# Design review: a minibinder against a Pseudonocardiaceae DNA primase

The target was a DNA primase from Pseudonocardiaceae, possibly a single domain of it. The site comprised its N-terminal tail, the helix that follows, and a nearby strand.

Target sequence: MTQPAPAWLRELAAARAHYEETFGWPVAVQVGQRQLAVALGQVLDAITMPAGLADQVNQQLGIAMLSGPVIAHPDGGRWTFLTQAATMMRGDLVDGLDGREVRHAGAGAYTVVPTESGDGGWRWISEPRPHQMLPSAYAVIATARRLCAASAAA

Starting binder, 68 residues: PDLSELVRRLGLTDEELRRIFDAFIRLEGIEFPPGEDVRVRAGWVWDIASPAEQAYLQRRMEEVARAR

Predicted starting complex, target first:
């Protein structure tokens, strides 16, 4: 039974430890998918949207000094914002944004986080920094709403 | 320490090994697909575990063996 771990598993385990030690993120190793995923709902939540809208949202958050970590999905069509966990949820945070494909994920969900090897095509658009204050989910969504409203009026 | 020798010396069954290592795997945030061979999982987890984690797993294995 003495079977050494494959190199990719050792790399995932080391990266999980790094995310946990540096940022306090509850990262899991998903062996079957050979990826890392952060558990949402306690430390952080996630907001995912089409890349074009996401780029504009990220620029506006940067101007407001509210930017945080942003992940590009492998196909390049969607970005995910990591936010503070939403603590007073009583409905769908993204109500009214269904047609713009803006989605919130919290407790009970995971989102994939990039590794240094870049396997699977997940990559950081904006990397997390130690001691960085994450934006609120509400700030990300409010920015998206404003940008969607402005586009419809144009 | 060599996990194969510990398991053999303590006479641990596959069910006992699964109980010990799956509890640890769940606590450490590792998700294996269903139906994975328990000995493969245990070997991989042991190999990536820190010395402190190996000591913990060894204590658990010894406790299970004594309880028989």
């Amino acid at each position: 039974m003495t079977q050494p771990a494959p190199a990719w598993l050792r790399e995932l385990a080391a990266a999980r430890a790094h995310y946990e030690e540096t940022f306090g993120w509850p990262v899991a190793v998903q062996v079957g998918q050979r990826q890392l995923a952060v558990a949402l709902g306690q430390v952080l939540d996630a907001i995912t949207m089409p890349a074009g809208l996401a780029d504009q949202v990220n620029q506006q958050l940067g101007i407001a000094m509210l930017s945080g970590p942003v992940i590009a999905h492998p196909d390049g069509g969607r970005w995910t914002f990591l936010t503070q966990a939403a603590t007073m949820m009583r409905g769908d945070l993204v109500d009214g944004l269904d047609g713009r494909e803006v989605r919130h994920a919290g407790a009970g969900a995971y989102t994939v986080v990039p590794t240094e090897s870049g396997d699977g095509g997940w990559r950081w658009i904006s990397e997390p920094r130690p001691h960085q204050m994450l934006p609120s989910a509400y700030a990300v969504i409010a920015t998206a709403r404003r940008l969607c409203a402005a586009s419809a009026a144009a | 320490p060599d996990l194969s020798e510990l398991v053999r010396r303590l006479g641990l069954t596959d069910e006992e090994l699964r109980r010990i290592f799956d509890a640890f795997i769940r606590l450490e945030g590792i998700e294996f697909p269903p139906g994975e061979d328990v000995r493969v999982r245990a070997g991989w987890v042991w190999d990536i575990a820190s010395p402190a984690e190996q000591a913990y797993l060894q204590r658990r294995m010894e406790e299970v063996a004594r309880a028989r």

All structures and binding effects here were predicted by computer, not measured.

In the starting model, binder helix 1 lay against target M1, and helix 2 reached target R16. The loop after helix 2 ran beside target V29 to G32, while helix 3 covered target P4, A5, P6, L9 and R10. Each design made two changes to the baseline, meaning the best design up to that point, and was compared with it.

## Helix 3 and the start of the target helix

Design 1 was V7→L + D47→S. Binder V7 had touched target M1, while binder D47 had rested against target P4 and A5, hydrogen-bonded to the A5 backbone and formed a salt bridge with R10. The computed result was weaker binding, and the baseline stayed. The variant could not be placed reliably on the target. Serine lacks the charge to pair with arginine, which may have mattered, but the larger leucine could also have contributed.

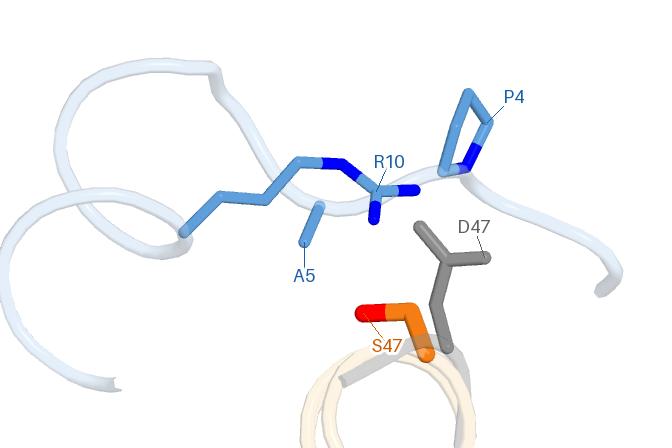
D47→S laid onto the earlier pose near target P4, A5 and R10, with the old side chain gray, the new one orange and target residues blue. Dashes in these pictures mark polar contacts in a single prediction; the description keeps to bonds found in a majority of the models.

Design 2 was R41→L + W44→I. Binder R41 had made no lasting contact, whereas binder W44 had lain against target A5, P6 and L9. The predicted effect on affinity was detrimental, and no dependable binding geometry emerged. Isoleucine is hydrophobic, but probably could not cover this nonpolar patch as the broad tryptophan ring had.

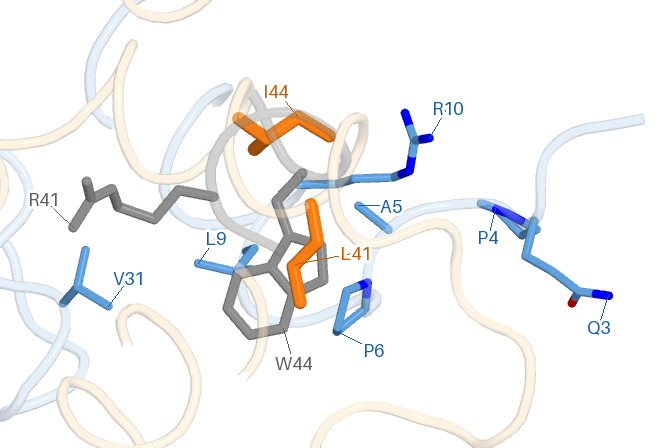
W44→I and R41→L, with target Q3, P4, A5, P6, L9, R10 and V31.

Design 3, S4→A + W44→D, replaced the same tryptophan along with a serine that had only grazed target M1 and T2. Engagement with the target likely faded, and the binder's position was uncertain. A carboxylate is costly to bury against proline and leucine, making aspartate a plausible cause.

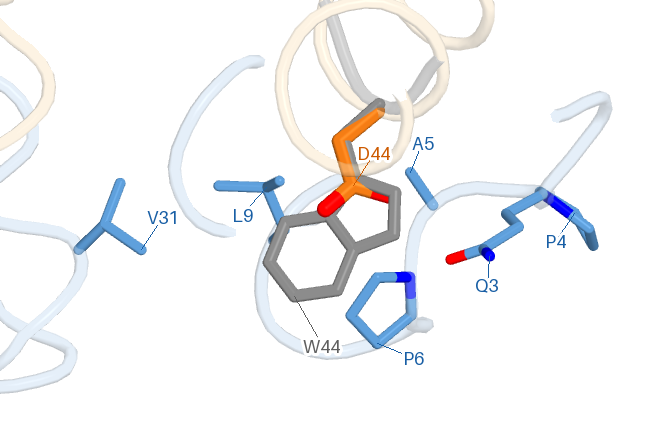
W44→D laid onto the earlier pose, near target A5, P6 and L9.

Design 4, S4→A + W44→I, altered the same two binder contacts but kept position 44 nonpolar. Weaker binding was computed, again without a settled arrangement. This suggested that charge alone did not explain the previous result.

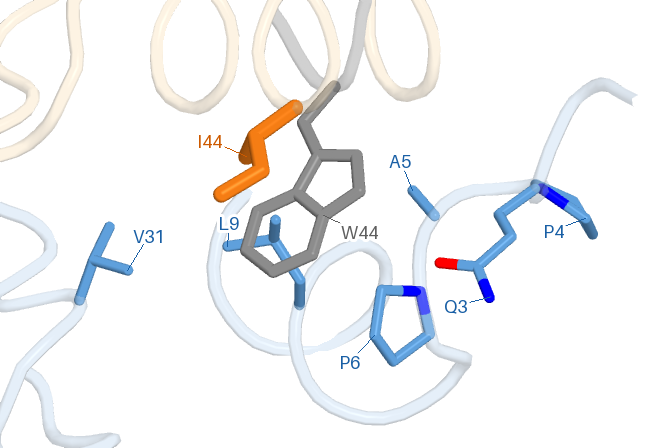
W44→I beside target A5, P6, L9 and V31.

Design 5, S4→H + W44→S, put a larger residue where the binder had brushed target M1 and T2, and a small polar one where it had covered target A5, P6 and L9. Affinity was predicted to suffer, and no contacts could be assigned with confidence. Serine would probably have left much of that patch uncovered.

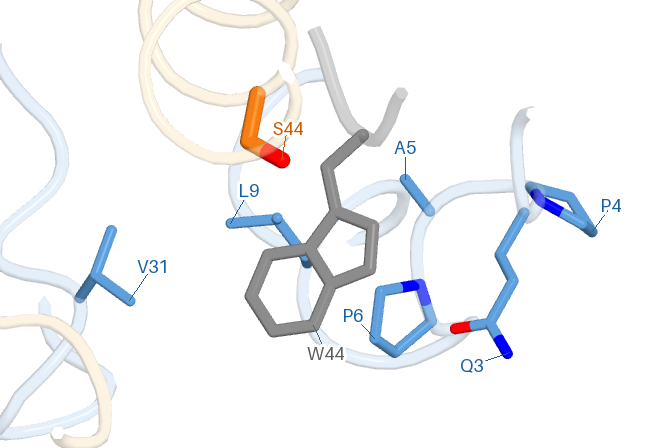
W44→S beside target P4, A5, P6 and L9.

## The loop along the target strand

Design 6 was E31→Y + W44→S. Binder E31 had formed backbone hydrogen bonds with the backbone of target V29 and V31, and the tryptophan had occupied its nonpolar patch. The variant's engagement likely weakened, and the model gave no trustworthy placement. Loss of the tryptophan could have masked any effect of tyrosine.

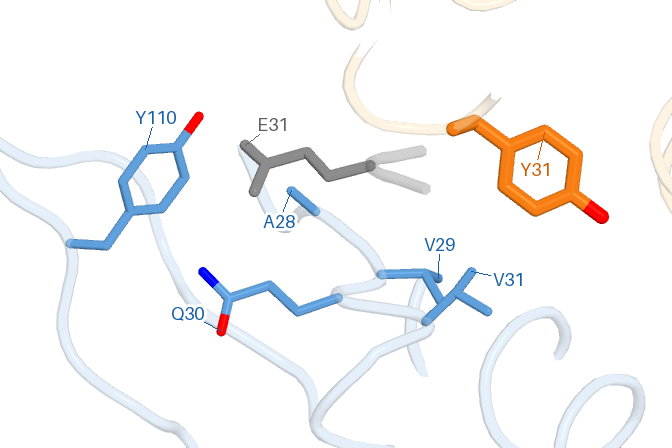
E31→Y laid onto the earlier pose, with target A28, V29, Q30, V31 and Y110.

Design 7, E31→L + W44→I, put aliphatic side chains at the same strand-pairing and patch-covering positions. Binding was computed to be weaker, with the geometry again unresolved. The missing tryptophan was the common suspect, although it had not been changed alone. The starting design remained the baseline.

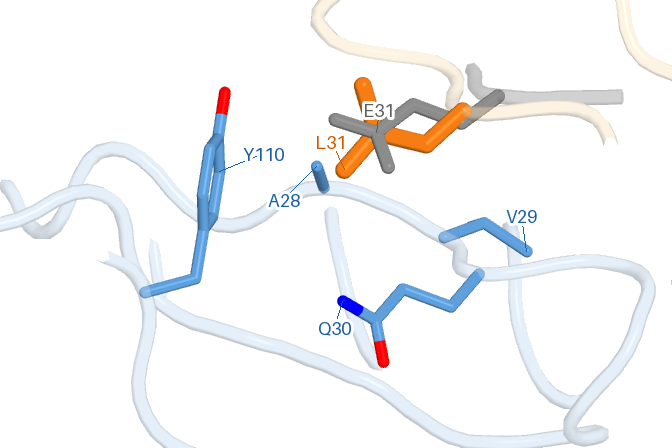
E31→L near target A28, V29, Q30 and Y110.

Design 8 was G29→R + E31→F. Both binder residues had held the target through backbone hydrogen bonds, the glycine to target V29 and the glutamate to target V29 and V31. The predicted effect on affinity was strongly beneficial, and this became the baseline.

The backbone bonds persisted, while binder R29 now lay against target P26 and A28, and binder F31 against target A28 and Y110. Binder S4, W44 and I48 also gained contacts with target M1, W8 and L9, respectively. The arginine's long stem and the phenyl ring probably added buried surface to the existing backbone pairing, though their shares could not be separated.

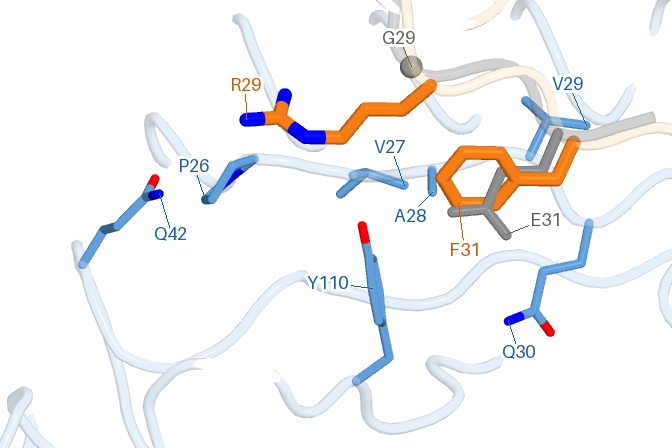
E31→F and G29→R, with target P26, A28, V29, Q30 and Y110.

## Around the target's N-terminal tail

Design 9 was D2→N + V40→T. Binder D2 had made glancing contact with target T2, as had binder V40 with target Q3. Engagement likely intensified, and both changes were carried into the baseline. Neither new residue kept a stable contact, but binder W44 gained a hydrogen bond to the backbone of target P4. The tail may have settled differently, although the contacts of the changed residues did not explain the gain.

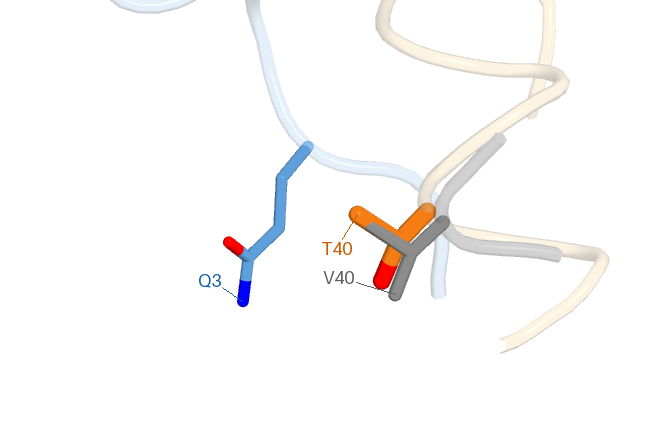
V40→T beside target Q3.

Design 10 was R29→G + W44→I. Binder R29 had touched target A28 and paired with the V29 backbone. Binder W44 had bonded to target P4 and contacted A5, P6, W8, L9 and V31. Much weaker binding was computed, with no reliable placement. Stripping side-chain contacts from both the loop and helix 3 probably left too little to hold the binder.

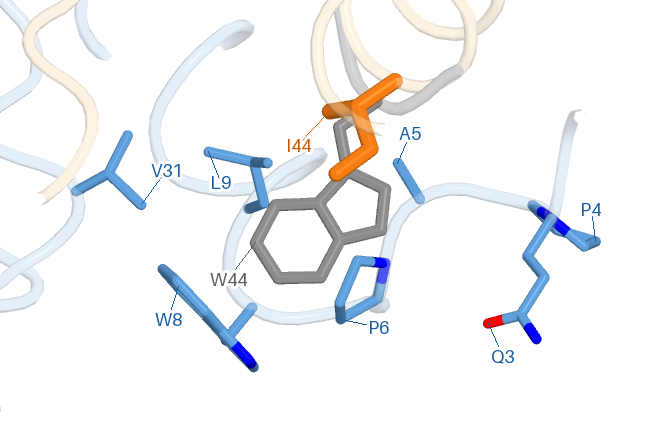
W44→I among target P4, A5, P6, W8, L9 and V31.

Design 11, F32→V + W44→M, replaced that tryptophan and a loop phenylalanine that had also leaned on target V31. The expected effect on affinity was severely detrimental, and the bound arrangement was indeterminate. Flexible methionine cannot reproduce the indole's flat face or its hydrogen-bond donor, and the smaller valine may have added to the loss.

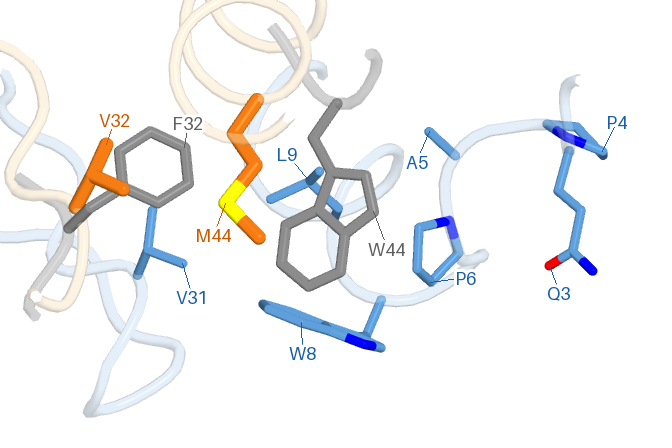
W44→M and F32→V, with target P6, W8, L9 and V31.

## Helix 2 and the adjoining loop, near target R16

Design 12 was L3→M + E28→K. In the baseline, binder L3 had touched target T2, and binder E28 had engaged target R16 through both a salt bridge and a hydrogen bond from its own backbone. Engagement likely remained about steady, and the changes were not kept. Methionine preserved the T2 contact, and lysine preserved the backbone bond despite bringing like charges together. The salt bridge therefore appeared dispensable, unless methionine compensated for it.

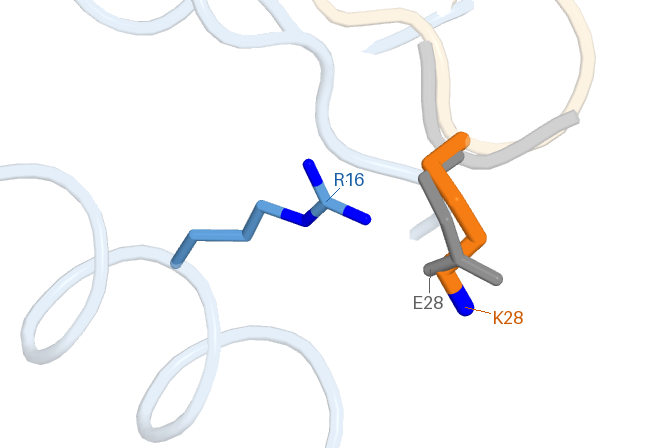
E28→K beside target R16.

Design 13 was S4→V + E28→Y. Binder S4 had hydrogen-bonded to target T2, including its backbone, and binder E28 had held target R16. The computation gave weaker binding. Valine sat against target M1 and T2 without those bonds, and tyrosine scarcely met target R16.

The loop gained contacts with target P26 and V29, but binder L3 lost target T2, and binder W44 lost its bond to target P4 and its contact with W8. The added packing apparently did not repay the lost interactions.

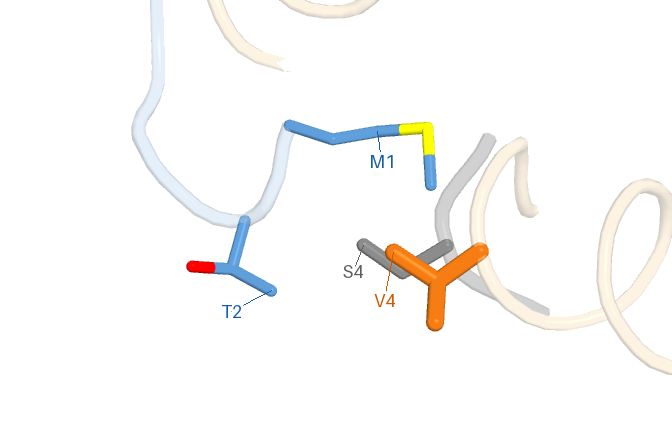
S4→V beside target M1 and T2.

Design 14, E28→Y + R39→M, replaced the same partner of target R16 and an arginine that had skimmed target M1 and T2. The modelled effect on affinity was detrimental. Methionine contacted target T2 and binder R29 reached target P26, but tyrosine again gave up both interactions with R16. Helix 3 also lost its hold on target P4 and V31 through W44, and on target L9 through I48. Set beside the lysine variant, the tyrosine designs suggested that the backbone bond to R16 mattered more than charge.

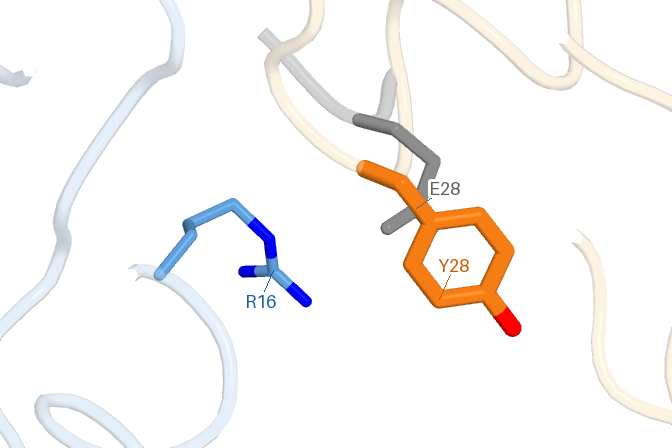
E28→Y beside target R16.

Design 15 was R29→M + P33→S. Binder R29 had lain along target A28 and V29, and binder P33 against target V31 and G32. Engagement likely faded sharply. Methionine kept the backbone pairing and contacted target P26 and A28, but serine only brushed target G32. Binder E28 lost its backbone bond to target R16, and binder W44 lost target P4 and V31. Removing proline may have loosened the loop, though the missing positive charge could also have mattered.

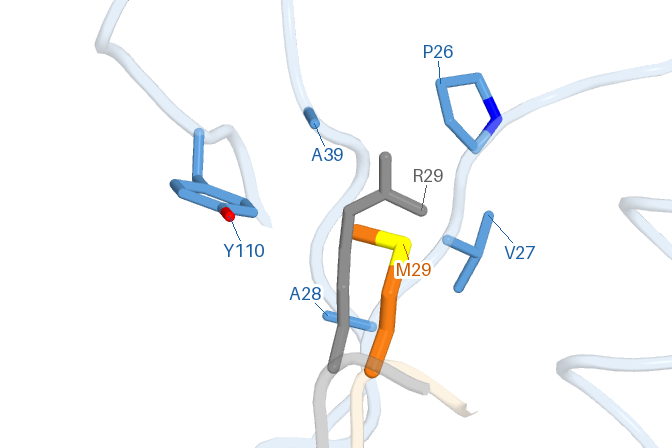
R29→M with target P26, V27, A28, A39 and Y110.

Design 16 was E28→Q + V45→A. Binder E28 had made its salt bridge and backbone bond to target R16, while binder V45 had no consistent target contact. Tighter binding was computed, and this became the baseline.

Glutamine retained the backbone bond. Binder R29 gained a salt bridge with target E20 and contact with P26, and binder F31 reached target Q30, although binder L3 and S4 let go of target T2. Neutralizing position 28 may have freed the neighboring arginine to pair with E20, but an indirect effect of alanine was also possible.

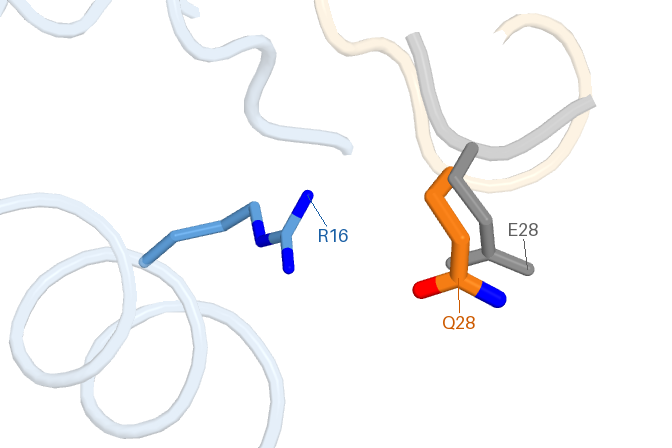
E28→Q beside target R16.

Design 17 was L3→T + R29→Q. Binder L3 had touched target M1, and binder R29 had bridged to target E20, lain across P26, V27 and A28, and paired with V29. The predicted effect on affinity was strongly detrimental. Threonine made no lasting contact, and glutamine kept only target A28 and the backbone pairing. Binder F31, W44 and I48 lost target Q30, V31 and L9, respectively. Arginine's reach and charge probably both counted, consistent with the glycine and methionine variants, though each carried a second change.

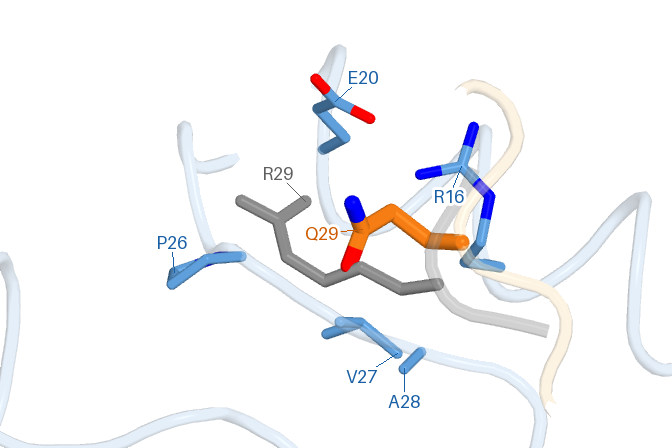
R29→Q with target R16, E20, P26, V27 and A28.

## Helices 1 and 3, facing target M1 and R10

Design 18 was S4→V + D47→F. Binder S4 had grazed target M1. Binder D47 had touched target A5, hydrogen-bonded to the A5 backbone, and bonded through its own backbone to target R10. Much weaker binding was computed. Valine rested against target M1 and phenylalanine against target A5 and R10, but the hydrogen bonds of position 47 were gone. Aspartate suits the exposed backbone amides near the start of a helix, and a ring probably could not replace it there.

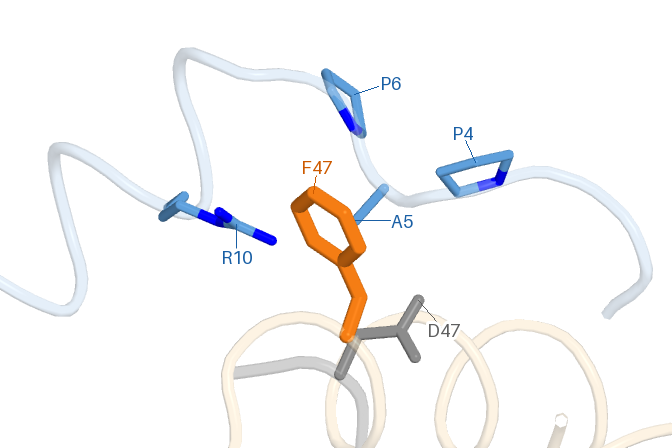
D47→F with target P4, A5, P6 and R10.

Design 19, S4→W + D47→L, again replaced the serine near target M1 and the aspartate bonded to target A5 and R10. Engagement likely fell steeply, and the baseline stood. Tryptophan hardly reached target T2, and leucine kept only nonpolar contact with target A5.

Binder I48 gained target R16 and V29, and binder Q28 bonded to R16 through its side chain instead of its backbone. Binder R29 lost its bridge to target E20, and binder W44 lost a baseline bond to the backbone of target Q3. As with serine and phenylalanine, losing the carboxylate at position 47 was a plausible cause, though not an isolated one.

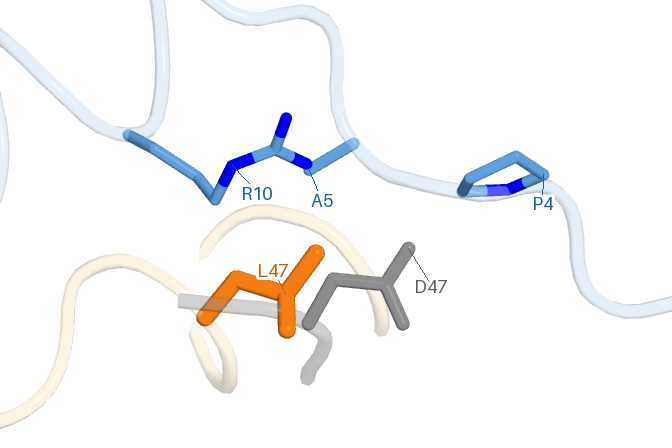
D47→L with target P4, A5 and R10.

## The whole interface

Design 16 was the best overall, carrying D2→N + E28→Q + G29→R + E31→F + V40→T + V45→A. It was predicted to bind far better than the start, with a confidently modelled interface.

Final binder sequence: PNLSELVRRLGLTDEELRRIFDAFIRLQRIFFPPGEDVRTRAGWAWDIASPAEQAYLQRRMEEVARAR

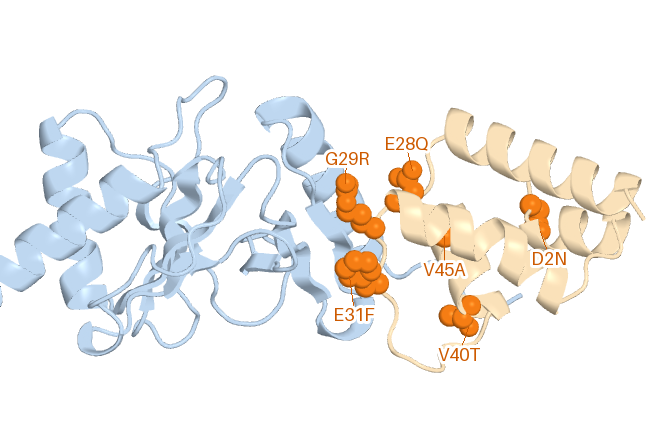
The final complex, with the target pale blue, the binder pale orange and side chains that differ from the start as orange spheres.

Because changes came in pairs, the preferences at single positions remained inferences. On binder helix 3, the predictions favored tryptophan at 44 over target A5, P6, L9 and V31, and aspartate at 47 against the A5 backbone. Every design that replaced either fared worse. Binder I48 added nonpolar contact with target L9, R10 and A13, but was never varied.

In the binder loop, the predictions favored backbone pairing with target V29 and V31, arginine at 29 reaching target E20, and phenylalanine at 31 against target A28 and Y110, with binder F32 and P33 retained. At position 28, they favored a flexible polar residue such as glutamine that preserved the backbone bond to target R16. Helix 1 showed no clear side-chain preference. The choices to avoid, according to the predictions, were smaller side chains at 44, serine or hydrophobic residues at 47, tyrosine at 28 and uncharged residues at 29.